Scientist: A tryptophan on one of the target's helices stands out at this site, meeting both a helix and the tail of a 71-residue minibinder. The target is a histidine phosphatase family protein.

Target sequence: MKLIVIRHLAPLQGEGLCYGHTDLAVDAQANAQAAASLRASLPSFPVFSSPLQRCLSLASLLGRTVQTDDRLRELNFGDWEMQPWDRIDRADIDAWAADTVYYRPGGAESLLQMTTRVSAFLRTLQAQNLEGVILITHAGVLKILSQWEAAASDVDIAQRVASRDMRFSYGSCTQLDILM

Starting binder: GLSQDEREEILAEKLLKKLIKGLKEEIISDYKDGKKTGKVENPDKIYEDQLANFDNYQEQIKLLVNNFPFK

A model of the two together, with the target as the first chain:
């Protein structure tokens, strides 16, 4: 199954701040320009989006039916949401670094829990026997998808994400081939 | 001008440097307090152990900072 994965554009707020589930907006003109370019190049695949507005506002401009799925949201950073990264308690950052897969930043969601919900989403798509899909989502989801394998455990996938330096620019469009 | 991706990379580097410096300062401060108060058993050994683990913490924090935020 072919995945075309788009990372949302840079939000209007959030530079230097921790956020995941916080529903930040993107500049409407920037979204319109990105959508025009994407409409010209994207294949006729079903579209799924994170329900967060930084993803859905772009997806809604593609001129297609869009399905939202909560499992496509970014990591939930809990009590850390909207805190400057440099004001988060040092002991909590150290605990996270020492146990990246299982620690819950801000008390909410671990990388393993996020990996589990992304894996569950992909298995739902597998049941639909689709040639390809377009996903508008976040950097954390894209990192998981890039390491995902049907035969790998969720722990193994989460460990790969934690130990590999992966970078996806705002507005990037990445094609992945998922063997189901 | 710099893209927002480039500015965030610079912010991540600044955060990493601050975390590393803050860790060293905390280790030194705890050692001095332990020596001054006499309340800590074997403060020299604790200090040596923390310094010996410092390089490993630097690498773990570097991986974390380079992979976050999940935006």
């Amino acid at each position: 199954m072919k995945l075309i994965v788009i990372r949302h554009l840079a939000p209007l707020q959030g530079e230097g701040l921790c956020y995941g589930h916080t529903d930040l907006a993107v500049d409407a003109q920037a979204n319109a320009q990105a959508a025009a370019s994407l409409r010209a190049s994207l294949p006729s695949f079903p579209v799924f989006s994170s329900p967060l507005q930084r993803c859905l506002s772009l997806a809604s401009l593609l001129g297609r039916t869009v399905q939202t799925d909560d499992r496509l949201r970014e990591l939930n950073f809990g009590d850390w949401e909207m805190q400057p990264w440099d004001r988060i308690d040092r002991a909590d950052i150290d605990a996270w670094a020492a146990d990246t897969v299982y620690y819950r930043p801000g008390g909410a969601e671990s990388l393993l829990q996020m990996t589990t919900r992304v894996s569950a989403f992909l298995r739902t798509l597998q049941a639909q026997n689709l040639e390809g899909v377009i996903l508008i989502t976040h950097a954390g989801v894209l990192k998981i998808l890039s390491q995902w394998e049907a035969a790998a455990s969720d722990v193994d996938i989460a460990q790969r994400v934690a130990s590999r330096d992966m970078r996806f620019s705002y507005g990037s469009c990445t094609q992945l081939d998922i063997l189901m | 001008g710099l893209s927002q991706d480039e500015r965030e990379e610079i912010l991540a580097e600044k955060l990493l440097k601050k975390l590393i410096k803050g860790l060293k300062e905390e280790i030194i401060s705890d050692y001095k307090d332990g020596k001054k108060t006499g309340k800590v058993e074997n403060p020299d050994k604790i200090y040596e152990d923390q310094l010996a683990n410092f390089d490993n913490y630097q690498e773990q924090i570097k991986l974390l900072v380079n992979n976050f935020p999940f935006k």

How do they fit together?

Colleague: All the structures here come from models, and each effect on binding is a prediction from scoring those interfaces, with nothing measured. That tryptophan is target Trp85, which meets binder Leu15 and Pro69. The binder's first helix runs from target Tyr170 and Glu15 to Arg90 and Ile93. Its second helix and tail cover target Trp96 and Ala97.

Scientist: Binder Leu15, in the first helix, rests against target Trp85. What does Leu15His do?

Colleague: It is predicted to impair binding, so the starting design remains the incumbent. The variant cannot be placed reliably on the target, leaving its contacts unknown. A polar imidazole may be a poorer partner for the tryptophan ring than leucine is.

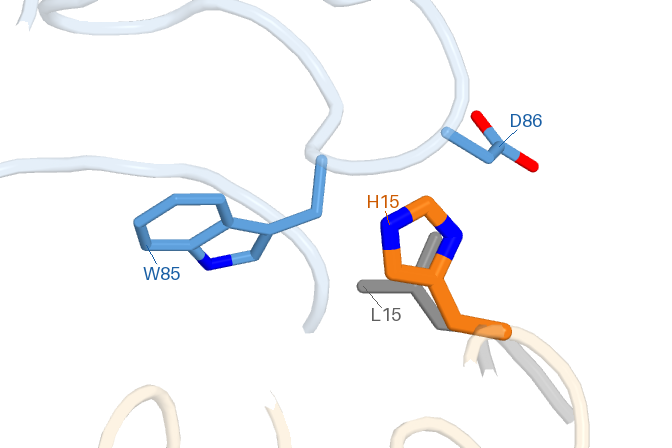
Binder Leu15His near target Trp85 and Asp86, with the old side chain gray, the new one orange and target residues blue. In every panel, a dashed line is a polar contact in that particular model; the description keeps to bonds found in a majority of the models.

Scientist: Early in that helix, binder Asp5 touches target Ser169 and Tyr170 and hydrogen-bonds to the tyrosine's backbone. How does Asp5Ala fare?

Colleague: Computed binding holds about level, and Asp5 stays. Alanine keeps no consistent contact, while binder Glu26 comes near the similarly charged target Asp94. The aspartate's hydrogen bond seems to add little overall, perhaps because water can replace it.

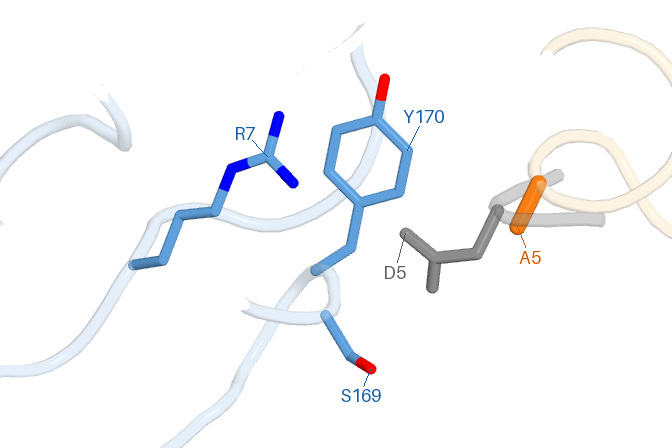
Binder Asp5Ala with target Arg7, Ser169 and Tyr170.

Scientist: Its neighbor, binder Gln4, lies against target Ala10 and Tyr170. What about Gln4Ala?

Colleague: Computed binding goes up sharply, and this variant becomes the incumbent. Alanine keeps the Tyr170 contact and gives up Ala10. Farther along, binder Glu26 gains a salt bridge with target Arg90, while the backbone of binder Leu19 loses its hydrogen bond to that arginine. Removing a flexible polar side chain may let the helix settle more favorably, though the source of the gain is uncertain.

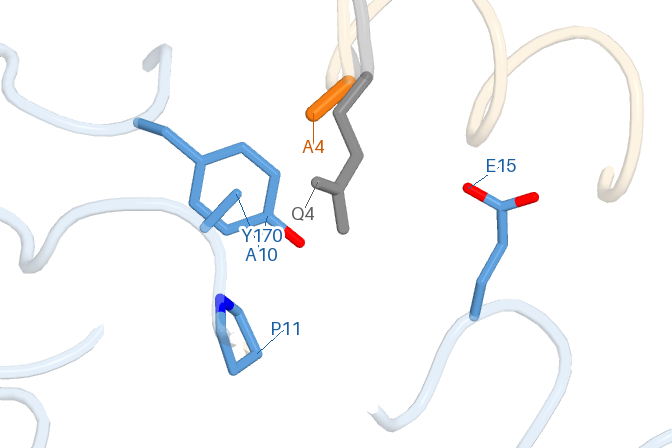
Binder Gln4Ala with target Ala10, Pro11, Glu15 and Tyr170.

Scientist: Binder Leu23, also in the first helix, only grazes target Arg90. With Ala4 in place, what does Leu23Lys bring?

Colleague: It is predicted to improve binding greatly, so the incumbent now carries Ala4 and Lys23. The lysine sits close to target Arg90, where two positive charges would ordinarily repel, so the contacts do not explain the gain. Possibly a polar side chain suits this edge of the interface better than leucine.

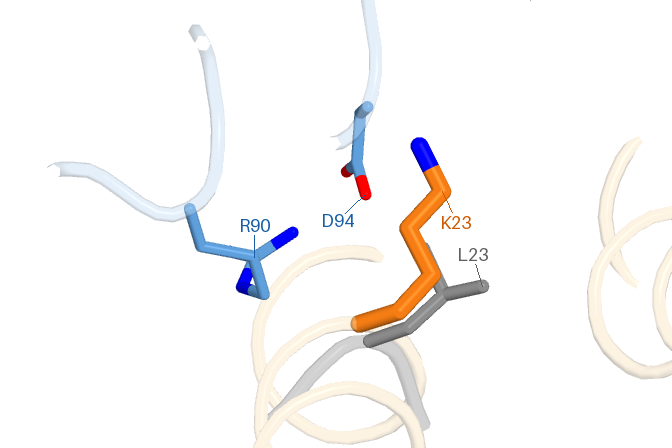
Binder Leu23Lys with target Arg90 and Asp94.

Scientist: In the incumbent's tail, Pro69 leans on target Trp85 and hydrogen-bonds to it through the backbone. What happens with Pro69Met?

Colleague: The two are comparable by the score, and proline is kept. Methionine reaches target Trp85, Ile93 and Trp96, but the hydrogen bond goes, as does binder Asp5's packing against target Tyr170. The broader hydrophobic contact may simply offset those losses.

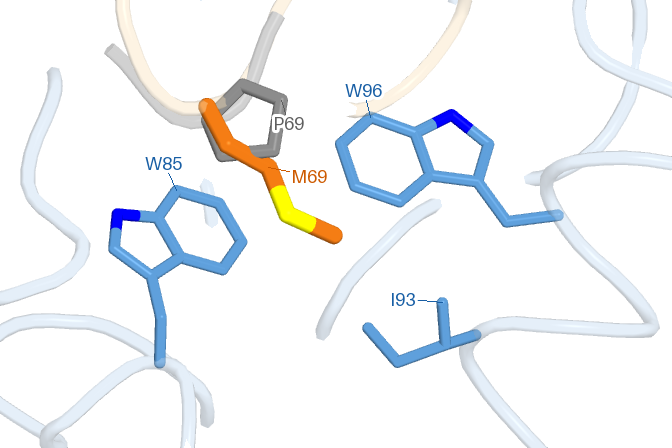
Binder Pro69Met with target Trp85, Ile93 and Trp96.

Scientist: Back in the first helix, binder Leu19 sits against target Arg90 and Ile93. Does Leu19Ile matter?

Colleague: Predicted binding hardly moves, so the incumbent stands. Isoleucine touches Arg90 but not Ile93, and binder Glu26 stops packing against Arg90. The exact shape of this hydrophobic side chain appears to have some latitude.

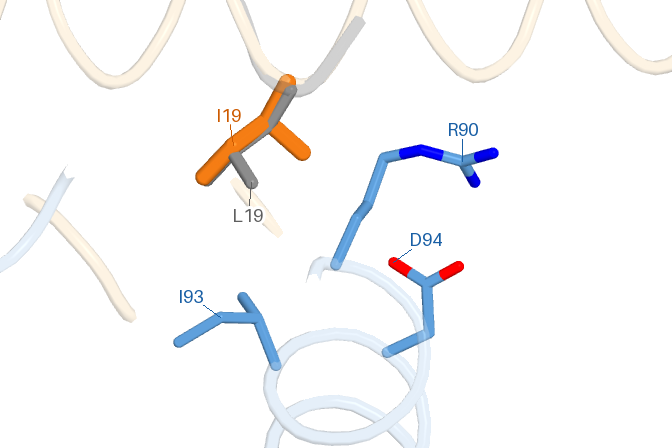
Binder Leu19Ile with target Arg90, Ile93 and Asp94.

Scientist: On the second helix, binder Gln60 just brushes target Ala97 and Ala98. How does the round with Gln60Arg go?

Colleague: It is about even by the score, and Gln60 remains. Arginine hydrogen-bonds to the backbone of Ala97 and lies against Ala98, while binder Asp5 loses its packing on target Tyr170. Fixing a long, hydrated side chain in place may cost as much as the new bond returns.

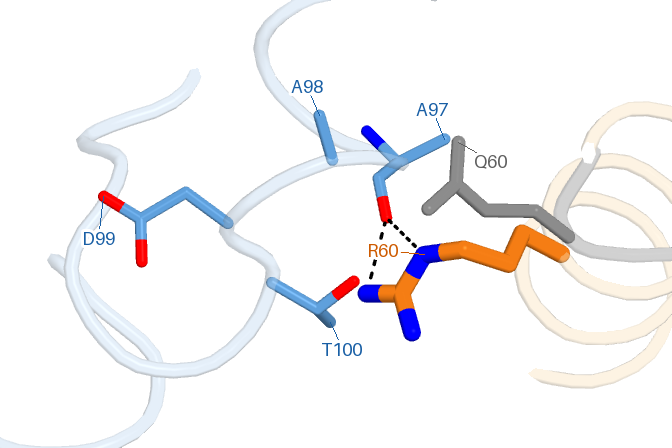
Binder Gln60Arg with target Ala97, Ala98, Asp99 and Thr100.

Scientist: Binder Glu8, in the first helix, both hydrogen-bonds to target Tyr170 and rests against it. What if Glu8Asp shortens it?

Colleague: No real change in binding is predicted, and the incumbent keeps glutamate. Aspartate preserves both interactions, which suggests that a carboxylate can reach this tyrosine from either length of side chain.

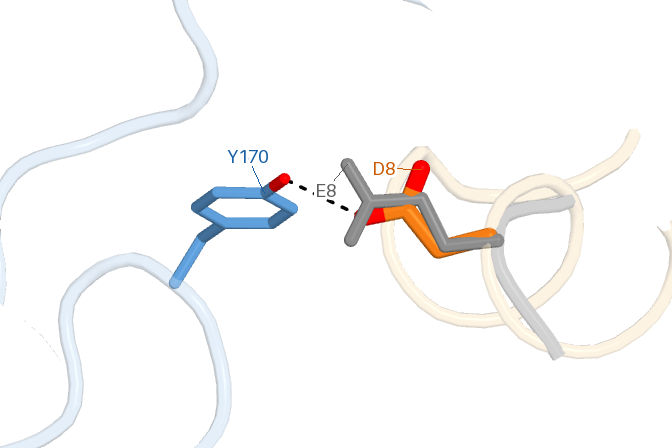
Binder Glu8Asp with target Tyr170.

Scientist: Binder Asn66, late in the second helix, has only glancing contact with target Lys143, Asp165 and Arg167. And Asn66Ala?

Colleague: Computed binding stays much the same, so the substitution is not carried forward. Alanine settles against Asp165, and binder Asp5's packing with target Tyr170 drops away. The asparagine's amide probably contributes little despite its charged surroundings.

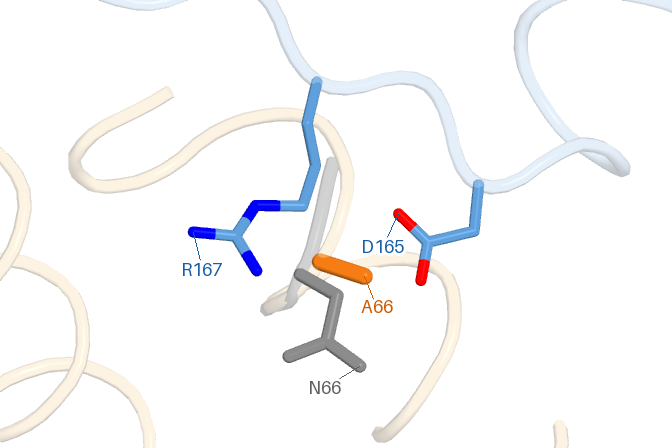
Binder Asn66Ala with target Asp165 and Arg167.

Scientist: The incumbent's Ala4 touches target Tyr170. What comes of Ala4His?

Colleague: It roughly ties by the score, and alanine stays. Histidine contacts target Ala10 as well as Tyr170, while binder Asp5 no longer packs against that tyrosine. Since a ring fits here, bulk alone is unlikely to explain glutamine's poorer showing.

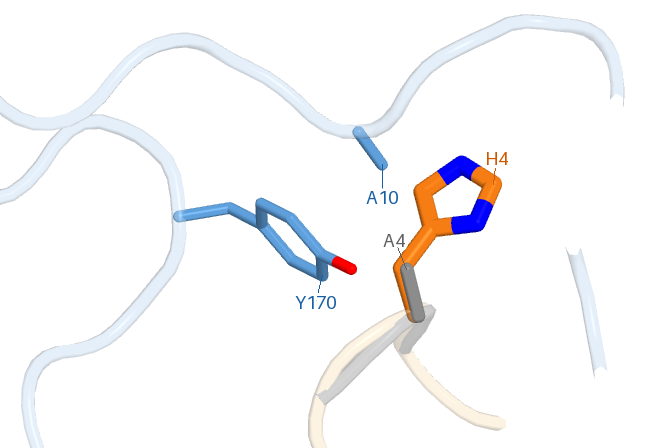
Binder Ala4His with target Ala10 and Tyr170.

Scientist: At the tip of the tail, binder Lys71 skims target Arg7, Glu74, Ala139, Gly140 and Lys143. What does Lys71Arg do?

Colleague: It leaves predicted binding essentially where it is, and the incumbent is unchanged. Arginine makes similarly faint contact with those residues, apart from Gly140. It keeps the positive charge without forming a firm interaction, which may be why the exchange matters so little.

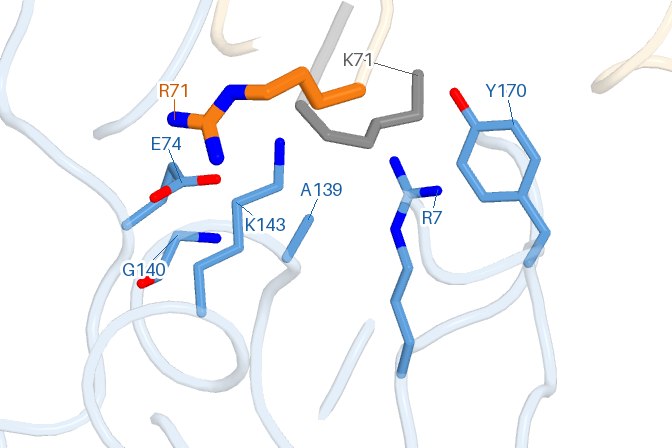
Binder Lys71Arg with target Arg7, Glu74, Ala139, Gly140, Lys143 and Tyr170.

Scientist: In the incumbent, binder Leu15 lies against both target Trp85 and Asp86. How does Leu15Lys compare?

Colleague: Computed binding goes down, so leucine is retained. Lysine still touches Trp85 and forms a salt bridge with Asp86, but binder Lys18 loses its hydrogen bond to the Asp86 backbone. Taken with the histidine result, this suggests that the tryptophan prefers a nonpolar neighbor, and that a salt bridge does not make up for losing one.

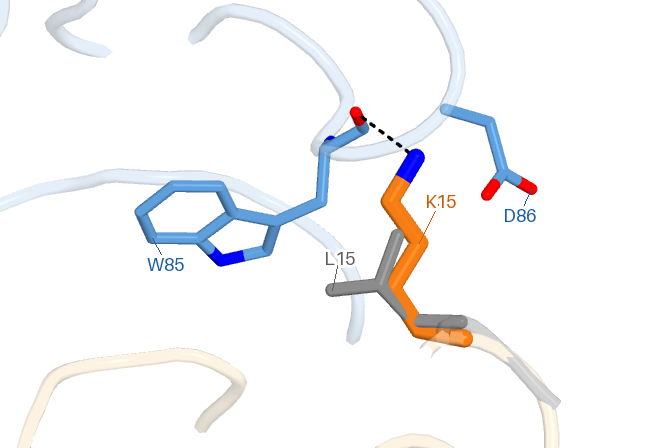
Binder Leu15Lys with target Trp85 and Asp86.

Scientist: Ala4Val puts a branched side chain where binder Ala4 meets target Tyr170. What is the effect?

Colleague: It is neither superior nor inferior by the score, and Ala4 is kept. Valine touches target Ala10 and Tyr170. Alanine, histidine and valine all perform alike, so the Ala10 contact looks optional. The drawback of glutamine may lie in its flexibility or its amide.

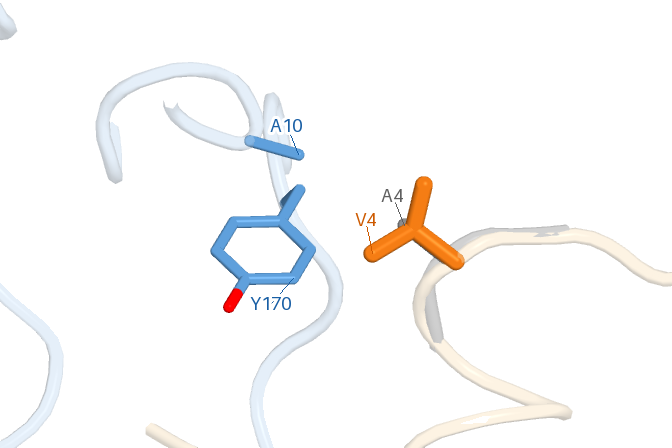
Binder Ala4Val with target Ala10 and Tyr170.

Scientist: Binder Lys71 has only those light contacts around target Glu74 and Lys143. What about an aromatic substitution, Lys71Trp?

Colleague: Binding is predicted to be about the same, so lysine remains. The new tryptophan lies against target Trp85 instead, and binder Asp5 loses its packing with target Tyr170. A chain end may be too mobile to gain much from any of these side chains.

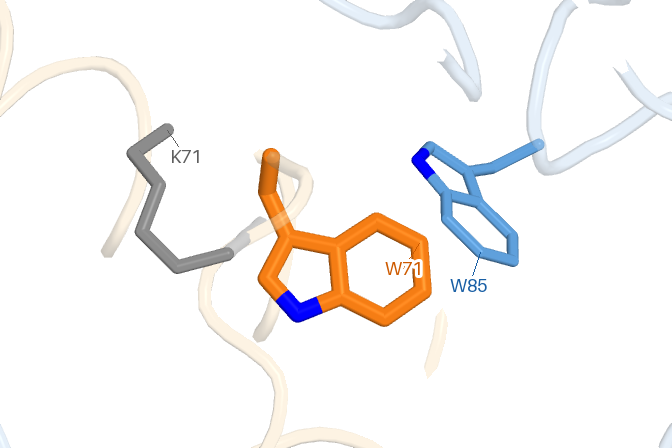
Binder Lys71Trp with target Trp85, the old binder overlaid on the new pose.

Scientist: Binder Leu64, in the second helix, covers target Trp96 and Ala97. Where does Leu64Val land?

Colleague: Close to the incumbent by the score, and it is not adopted. Valine keeps both contacts, and binder Ile61 gains one with target Ile93. Nearby packing seems able to adjust to a smaller hydrophobic residue.

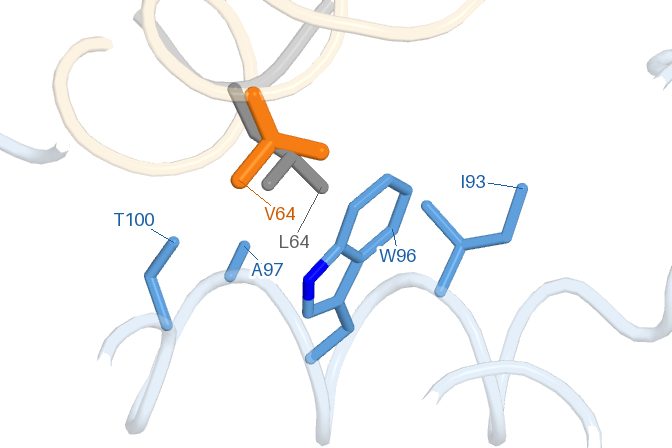
Binder Leu64Val with target Ile93, Trp96, Ala97 and Thr100.

Scientist: Beside it, binder Leu63 rests on target Ser163. How does Leu63Tyr fare?

Colleague: It is far inferior by the score, and the incumbent holds. No dependable pose emerges, so there are no new contacts to interpret. One plausible reading is that the larger, rigid ring cannot fit where the second helix passes Ser163.

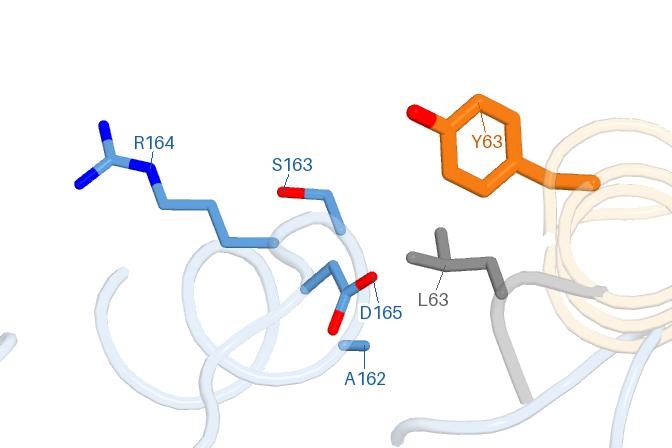
Binder Leu63Tyr overlaid on the earlier design's pose, with target Ala162, Ser163, Arg164 and Asp165.

Scientist: Which design comes out best overall?

Colleague: The one carrying Gln4Ala and Leu23Lys. Its computed binding is far above that of the start, and its interface is modelled with confidence.

Its sequence is: GLSADEREEILAEKLLKKLIKGKKEEIISDYKDGKKTGKVENPDKIYEDQLANFDNYQEQIKLLVNNFPFK

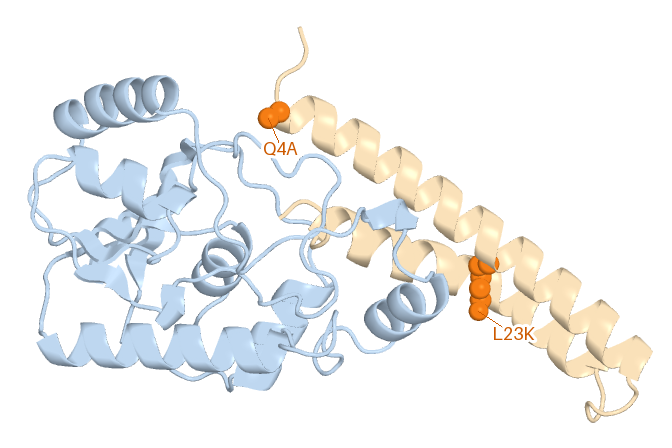
The whole final complex, with the target pale blue, the binder pale orange and the side chains that differ from the start as orange spheres.

Scientist: So what does this target want from a binder?

Colleague: The predictions favor nonpolar cover for its two interface tryptophans. Binder Leu15, Pro69 and Phe70 meet target Trp85, while binder Leu64 and Phe68 meet target Trp96. Binder Leu19 lies on target Arg90 and Ile93, and binder Leu63 on target Ser163. Within the binder, isoleucine at 19, valine at 64 and methionine at 69 are each tolerated.

Polar contacts surround that core in the model. Binder Arg7, Glu9 and Glu26 form salt bridges with target Glu15, Arg167 and Arg90, respectively. Binder Tyr57 hydrogen-bonds to target Asp94, and binder Asn67 to the target backbone at Val161, Arg164 and Met166, though no substitution tests these positions. Either acidic residue at binder position 8 suits target Tyr170.

The predictions also favor alanine, histidine or valine over glutamine at binder position 4, and lysine over leucine at 23, while extra contacts from 60, 66 or 71 bring no clear benefit. They argue for keeping leucine at both 15 and 63, avoiding histidine or lysine at the former and, above all, tyrosine at the latter.